Client: A phenylalanine sits on a helix of my target, a 4Fe-4S ferredoxin from Thermoproteota, in a site rich in glutamates. What suits such a surface?

The target sequence is: MTCEHFHAYKRLTETNVASKLMRETRRVLIYGACVRDEYPEIYESFSQGRTPLAVCLESEHFNVVALKVASMFARVNLEEVVVLTVDGSPHCVGLHHAVEEAAKVSGKDVMIRHVVIEEGSPIEVSNQAVKTARYLSRVERLMKKNL

My starting antibody Fv is: VH: QVQLQESGPGLVKPSETLSLTCTVSGGSITILLAAWGWIRQPPGKGLEWIGSIYFSGVAYYNPSLKSRVTISVDTSKNQFSLKMNSMTAADTAVYYCARRTWLLAESLGNRLVNVFDYWGQGTLVTVSS VL: QSALTQPPSVSGAPGQRVAISCTGSSANTKYGFYVHWYQQLPRTAPKLLIYGNSDRPSGVPDRFSGSQSGTSASLVITGLQPEDEADYFCQSDIDYRARAVFGTGTKVTVL

Computed backbone of the complex, before any changes:
């Protein structure tokens, strides 16, 4: 995976997440930069009507990204956040989880949608799937249950 | 419920430009996860996708037609339009506008699939000298 | 842009079963083959009938069913009725770029 064009995108870590634009639009797409590089048509579809904010966890420190997400939830009454990543990419589960955690910590009622791209096809996953992916023992039990 | 209606001339001379407009009612052209498309059907033949546009103005075209097609959107009028240059007799067809959207396919483990869920009634465009 | 292949016509008597195939090339199936079906009644616009190979929109009777295997998809109509006489088109996308490709179309005739 590459973040070839990441520097040309509007980046989460370099955006004033409490700006007037953010407060007015209240809909955000947080996406891995590789989504836009590899699947520009899927990116375009999901960016419509949302403020798209790029993340590249190969080149950015996760703690800075997570802090920015938390700050955004704390300071803006968001209506919706969509998280869009390439499935199996480095830190994709971490990004999905960081958004869920930011919403929990803020105590705000925000609609969060998780979408992963598996071999060119977007799949909507539940917050429970995101949570389960943090716990290898739960994943192992699910694998044995379905064998 | 969303309704689409095509409007424009039914007759175009060879080498001239076709101009069609689709008016969206019962919903906003700025609806999330939607693209607005043009599809044509020559008499007695199948359907051919011409192109689609997002309300942002970003458009995607059938590569075989891209050199002579322009799709545009006017969000203030809730409309999108097709211009097709250099029309020939082979371009005689019924032209449909349609909404394209992602639907959740539960049978595919919540895979999102991209379909044309609402269509206009179509308008016949004849290219004749 | 290569069309999906369908038989030009099929026919059946009322109450019978008909099946319509939709076959893609390697380009159509490289990143998965997810097929949607449209019904076009005479002199009307196409209507979404089946999506994601087998899912039915609300309001579509369960006598319409879809399946997919390999590079081929199938639409099956059971209990064929006179109002099912129409043209049927399959549709998928070429790869992940969401470029729509339609099938060549199948006319269903009710005898």
């Amino acid at each position: 995976m590459t973040c070839e064009h990441f520097h040309a995108y509007k980046r989460l870590t370099e955006t004033n997440v409490a700006s007037k634009l953010m407060r007015e639009t209240r809909r955000v797409l947080i996406y891995g930069a590789c989504v836009r590089d590899e699947y520009p048509e899927i990116y375009e579809s999901f960016s419509q009507g949302r403020t798209p904010l790029a993340v590249c966890l190969e080149s950015e420190h996760f703690n800075v990204v997570a802090l920015k997400v938390a700050s955004m939830f704390a300071r803006v009454n968001l209506e919706e956040v969509v998280v869009l990543t390439v499935d199996g990419s480095p830190h994709c589960v971490g990004l999905h989880h960081a958004v869920e955690e930011a919403a929990k910590v803020s105590g705000k009622d925000v609609m969060i949608r998780h979408v992963v791209i598996e071999e060119g096809s977007p799949i909507e996953v539940s917050n429970q799937a995101v949570k389960t992916a943090r716990y290898l023992s739960r994943v192992e039990r699910l694998m044995k249950k379905n064998l | 419920q969303v309704q689409l209606q095509e409007s424009g001339p039914g007759l175009v001379k060879p080498s001239e430009t076709l101009s069609l407009t689709c008016t969206v009612s019962g919903g906003s052209i700025t609806i999330l996860l939607a693209a607005w498309g043009w599809i044509r059907q020559p008499p007695g033949k199948g359907l051919e996708w011409i192109g689609s546009i997002y309300f942002s103005g970003v458009a995607y075209y059938n590569p075989s037609l891209k050199s002579r097609v322009t799709i545009s959107v006017d969000t203030s009028k809730n409309q999108f339009s097709l211009k097709m240059n250099s029309m020939t007799a082979a371009d005689t067809a019924v032209y449909y506008c349609a909404r394209r959207t992602w639907l959740l396919a539960e049978s595919l483990g919540n895979r999102l699939v991209n379909v044309f869920d609402y269509w206009g009634q179509g308008t016949l465009v004849t290219v004749s000298s | 842009q290569s069309a999906l292949t369908q038989p030009p016509s099929v026919s059946g008597a009322p109450g019978q079963r008909v099946a319509i195939s939709c076959t893609g090339s390697s380009a159509n199936t490289k990143y998965g083959f997810y097929v949607h079906w449209y019904q076009q009644l005479p002199r009307t616009a196409p209507k979404l009938l089946i999506y994601g190979n087998s899912d039915r929109p609300s309001g579509v009777p369960d006598r319409f069913s879809g399946s997919q295997s390999g590079t081929s998809a199938s639409l099956v109509i059971t209990g064929l009725q006179p109002e099912d006489e129409a043209d049927y088109f399959c549709q998928s996308d070429i790869d992940y770029r969401a470029r729509a490709v339609f099938g060549t179309g199948t006319k269903v005739t009710v005898l």

Consultant: Structures and binding changes here are all computed predictions, with no measurement to confirm them. Numbering runs sequentially along each chain, and residues not marked heavy or light are the target's.

That phenylalanine is F46, contacted by heavy L33. CDR-H2 lies along the helix and following loop, around E41, E44, S45 and Q48. CDR-H3 pairs its backbone with the target's strand at P122 and E124, while CDR-L3 reaches Y39, E41 and G120.

Client: What does heavy V58L do in CDR-H2?

Consultant: It scores below the starting design. Leucine rests against E44 as valine does, but nearby heavy S56 loses its backbone hydrogen bond to Q48. The longer side chain may nudge the loop out of place.

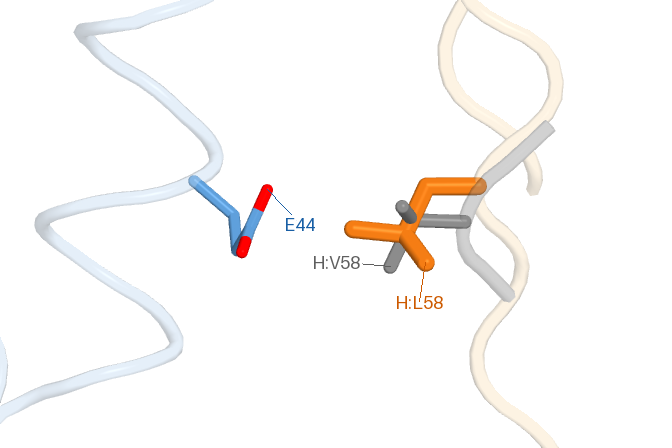
Heavy V58L beside E44, with the old side chain gray, the new one orange and target residues blue. These views use one predicted model apiece and draw its polar contacts as dashes; the discussion ignores those that don't recur across predictions.

Client: And heavy L104I, in CDR-H3?

Consultant: That scores level with the start, so it is not kept. Leucine only grazes E124, and isoleucine sits more firmly against it. A hydrocarbon side chain probably gains little from leaning on a charged one.

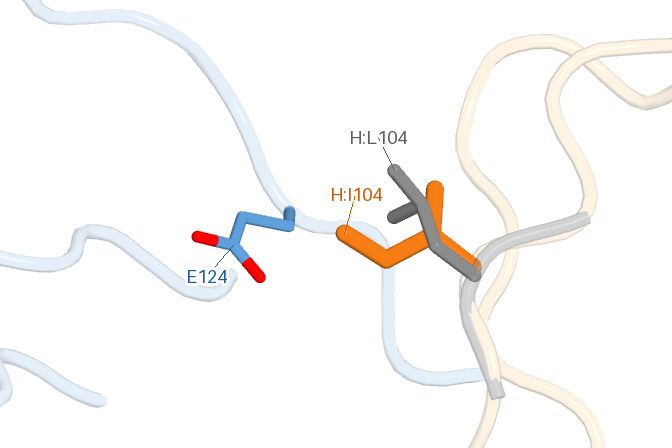
Heavy L104I with the target's E124.

Client: How about heavy A35S + light G32P, one in each CDR1?

Consultant: The pair scores below the start. Heavy position 35 makes no lasting target contact either way, and the proline just brushes E119. Meanwhile heavy R111 loses its hydrogen bond to S121, and light Y96 leaves G120. Either edit could be responsible.

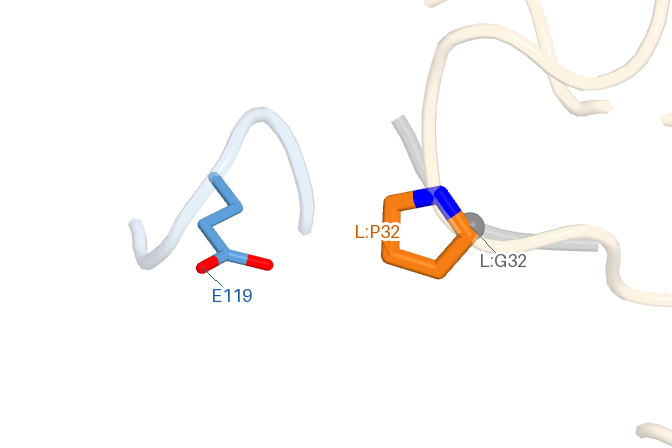
Light G32P near the target's E119.

Client: What happens with heavy L32K + heavy N110T + light Y96F?

Consultant: This design scores far below the start, and no reliable bound arrangement emerges. Originally, heavy L32 lies against R27 and G49, heavy N110 bonds backbone to backbone with E124, and light Y96 meets Y39 and G120. Lysine beside R27 might be repelled, but the three effects cannot be separated.

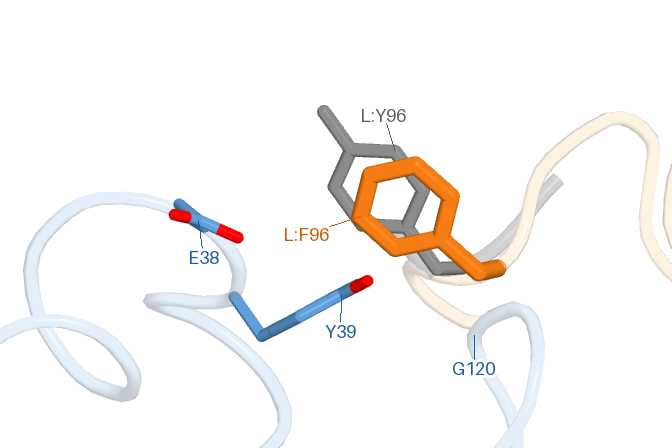
Light Y96F with the target's E38, Y39 and G120.

Client: What about heavy F55W, in CDR-H2?

Consultant: Tryptophan scores below phenylalanine. The original ring covers Q48 and G49, whereas the larger one shifts to S47 and Q48. Heavy S56 gains a hydrogen bond to E44 but loses its backbone bond to Q48, suggesting that the bulk reseats the loop less favorably.

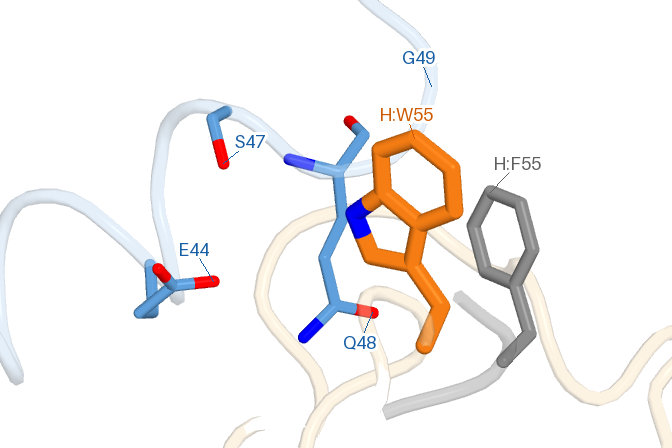
Heavy F55W among the target's E44, S47, Q48 and G49.

Client: How does heavy L112Y fare in CDR-H3?

Consultant: It scores below the start. Leucine nestles among F46, V115 and P122. Tyrosine keeps F46, P122 and the backbone bond to P122, and adds hydrogen bonds to R113 and E124, but gives up V115. Other contacts form elsewhere, while heavy S56 lets go of Q48 and light R97 of E41. This nonpolar patch seems to suit leucine better, and new hydrogen bonds need not repay a rearrangement.

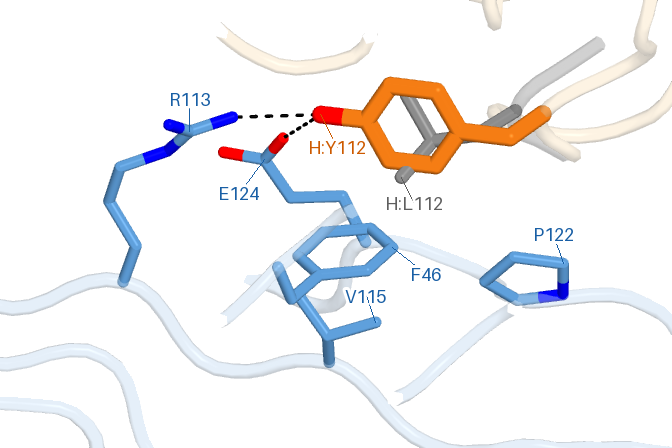
Heavy L112Y with the target's F46, R113, V115, P122 and E124.

Client: And heavy Y54F + heavy L112A + light Y31D?

Consultant: Together they score far below the start, which remains the best design so far. The complex is too uncertain to read new contacts. The edits remove a hydroxyl near E44, S45 and Q48, shrink the leucine in that nonpolar patch, and put an acid where light Y31 skims the acidic E119. Any of these could hurt.

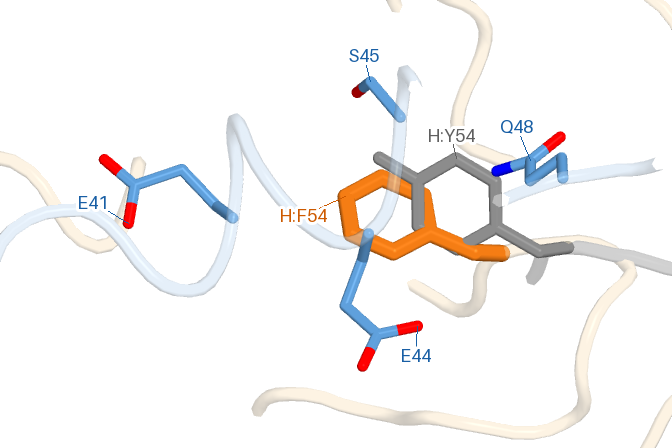
Heavy Y54F with the target's E41, E44, S45 and Q48.

Client: What comes of light G32P + Y96K + A98L?

Consultant: It scores above the start and becomes the best design so far, so all three edits carry forward. Light P32 now rests on E119, and light L98 reaches E41, where alanine had no stable contact. Light K96 keeps Y39 but not G120, and its charge may suit the acidic surroundings.

Heavy Y54 also gains hydrogen bonds to S45 and the E41 backbone, and heavy W102 meets I42, although heavy L112 leaves F46. The credit belongs to the combination, particularly as the same proline appears in an earlier, lower-scoring pair.

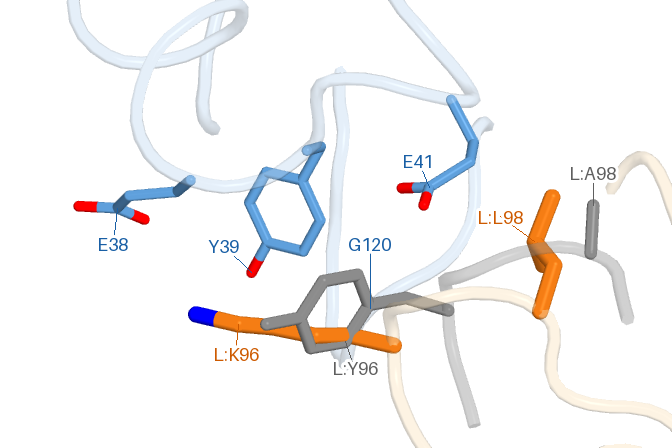
Light Y96K + A98L with the target's E38, Y39, E41 and G120.

Client: What does heavy R111F do in CDR-H3?

Consultant: It scores far below the best design so far. Arginine forms a salt bridge with E118, hydrogen bonds to the E118 backbone and S121, and lies along S121 and I123. Phenylalanine occupies the same area but can make none of those polar bonds. The backbone bond from heavy N110 to E124 also goes, as do the contacts of light P32 and R97. The arginine appears to anchor this loop on the strand.

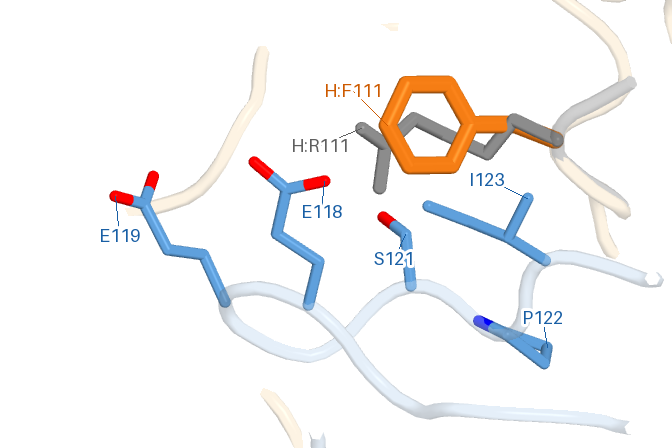
Heavy R111F with the target's E118, E119, S121, P122 and I123.

Client: And the combination heavy S56K + R111F?

Consultant: That also scores far below the best design so far. In CDR-H2, lysine swaps the serine's hydrogen bond to E44 for one to S47. Phenylalanine again forfeits the arginine's polar bonds, and heavy N110 again loses its bond to E124. Since heavy R111F alone causes a large drop, all we learn about the lysine is that it offers no rescue.

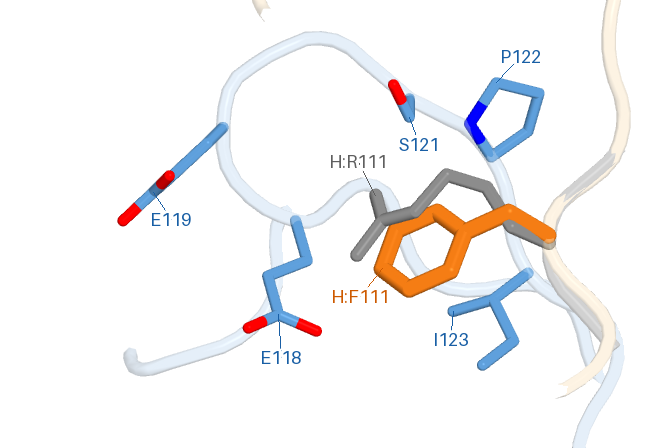
Heavy R111F in the paired design, with the target's E118, E119, S121, P122 and I123.

Client: How about heavy Y60F + A105S?

Consultant: This pair scores above the best design so far and takes its place. Heavy F60, in CDR-H2, keeps the tyrosine's contacts with E41 and E44 and adds P40. Dropping the hydroxyl may let the ring settle nearer that nonpolar proline. Heavy position 105, in CDR-H3, has no consistent target contact before or after, but an indirect contribution remains possible.

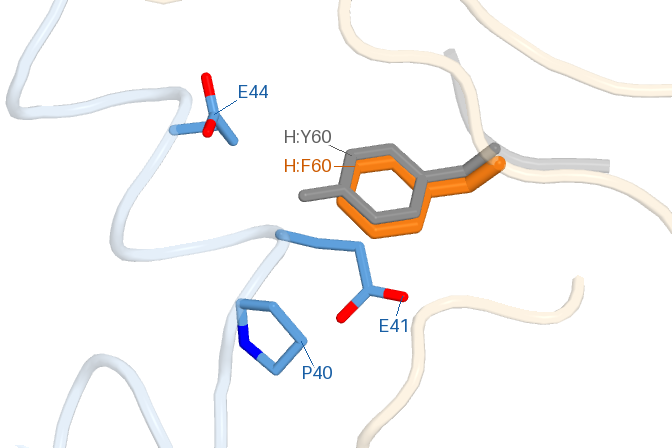
Heavy Y60F with the target's P40, E41 and E44.

Client: Where does heavy S56K + R111Q land?

Consultant: It scores below the best design so far. The lysine loses the serine's bond to E44 and only skims E44, S47 and Q48. Glutamine touches I123 and hydrogen bonds to the P122 backbone, but loses E118 and S121. Being shorter and neutral, it probably cannot stand in for arginine, though the lysine may share the blame.

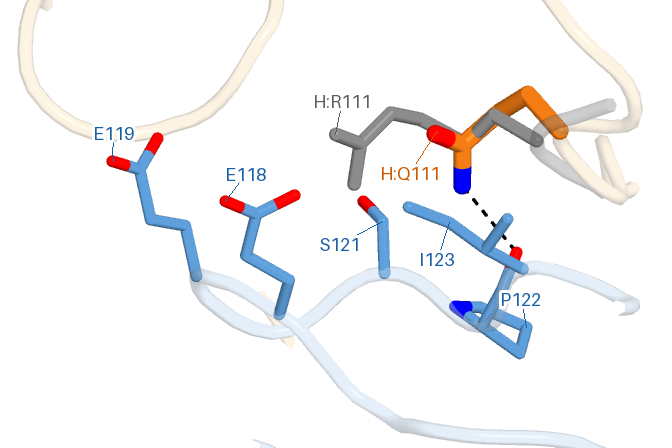
Heavy R111Q with the target's E118, E119, S121, P122 and I123.

Client: What about light R97N, in CDR-L3?

Consultant: It scores about even with the best design so far and is not adopted. Arginine lies against P40 and E41, with a salt bridge to E41, while asparagine hardly reaches either. Light K96 gains a hydrogen bond to the E38 backbone, and heavy Y54 trades its bonds for one to the E41 side chain. These shifts may compensate, or this salt bridge may simply be worth little.

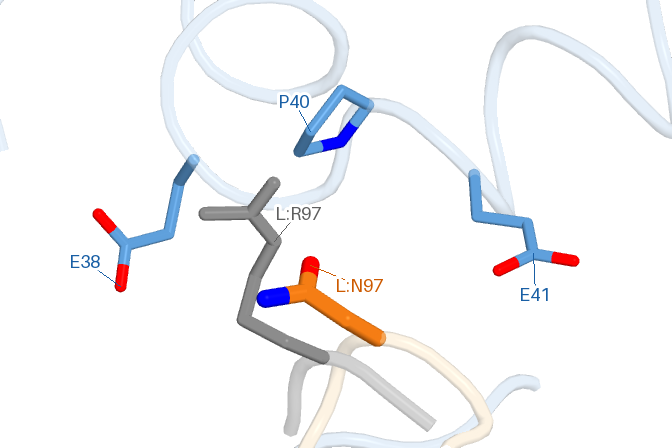
Light R97N with the target's E38, P40 and E41.

Client: And heavy L33E, in CDR-H1?

Consultant: Glutamate scores above the best design so far, and is kept. Leucine simply rests on F46. Glutamate preserves that contact, adds a backbone hydrogen bond to S45, and forms salt bridges with R50 and R113. Heavy Y54 loses its bond to S45, but heavy L32, W102 and N110 gain contact with R27, F46 and E124, respectively. The likely explanation is that this acidic site has a basic corner, which leucine leaves unpaired.

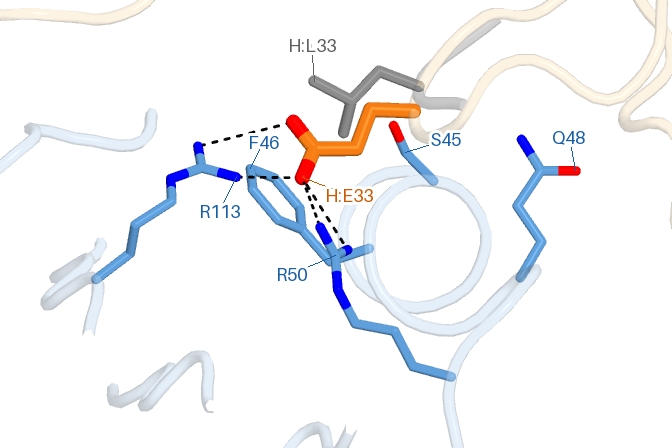
Heavy L33E with the target's S45, F46, Q48, R50 and R113.

Client: Which design is best overall?

Consultant: That last one, which scores far above the start and has a confidently predicted interface. It carries heavy L33E + Y60F + A105S and light G32P + Y96K + A98L.

Its sequence is: VH: QVQLQESGPGLVKPSETLSLTCTVSGGSITILEAAWGWIRQPPGKGLEWIGSIYFSGVAFYNPSLKSRVTISVDTSKNQFSLKMNSMTAADTAVYYCARRTWLLSESLGNRLVNVFDYWGQGTLVTVSS VL: QSALTQPPSVSGAPGQRVAISCTGSSANTKYPFYVHWYQQLPRTAPKLLIYGNSDRPSGVPDRFSGSQSGTSASLVITGLQPEDEADYFCQSDIDKRLRAVFGTGTKVTVL

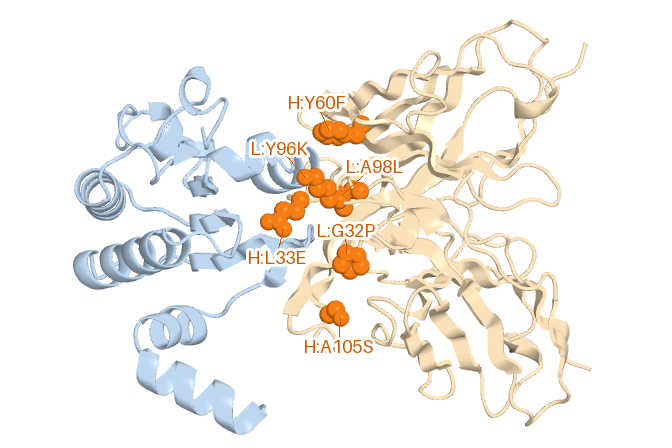
The whole final complex, with the target pale blue, the binder pale orange and side chains that differ from the start as orange spheres.

Client: So what does this target want from a binder?

Consultant: The predictions favor charges matched to their local partners: arginine at heavy 111 for E118 and S121, and glutamate at heavy 33 for R50 and R113. Around them, they favor CDR-H3 backbone pairing with P122 and E124, leucine at heavy 112, and heavy W102 against I42, S45 and F46.

Along the helix, the preferred design keeps heavy Y54 and S56 as hydrogen bond partners, with phenylalanine at heavy 60. Light P32, K96 and L98 are supported only as a group, while light 97 and heavy 104 tolerate the substitutions tried. The predictions argue against extra bulk at heavy 55, 58 and 112 and, most clearly, against trading the polar bonds of heavy R111 for a nonpolar ring.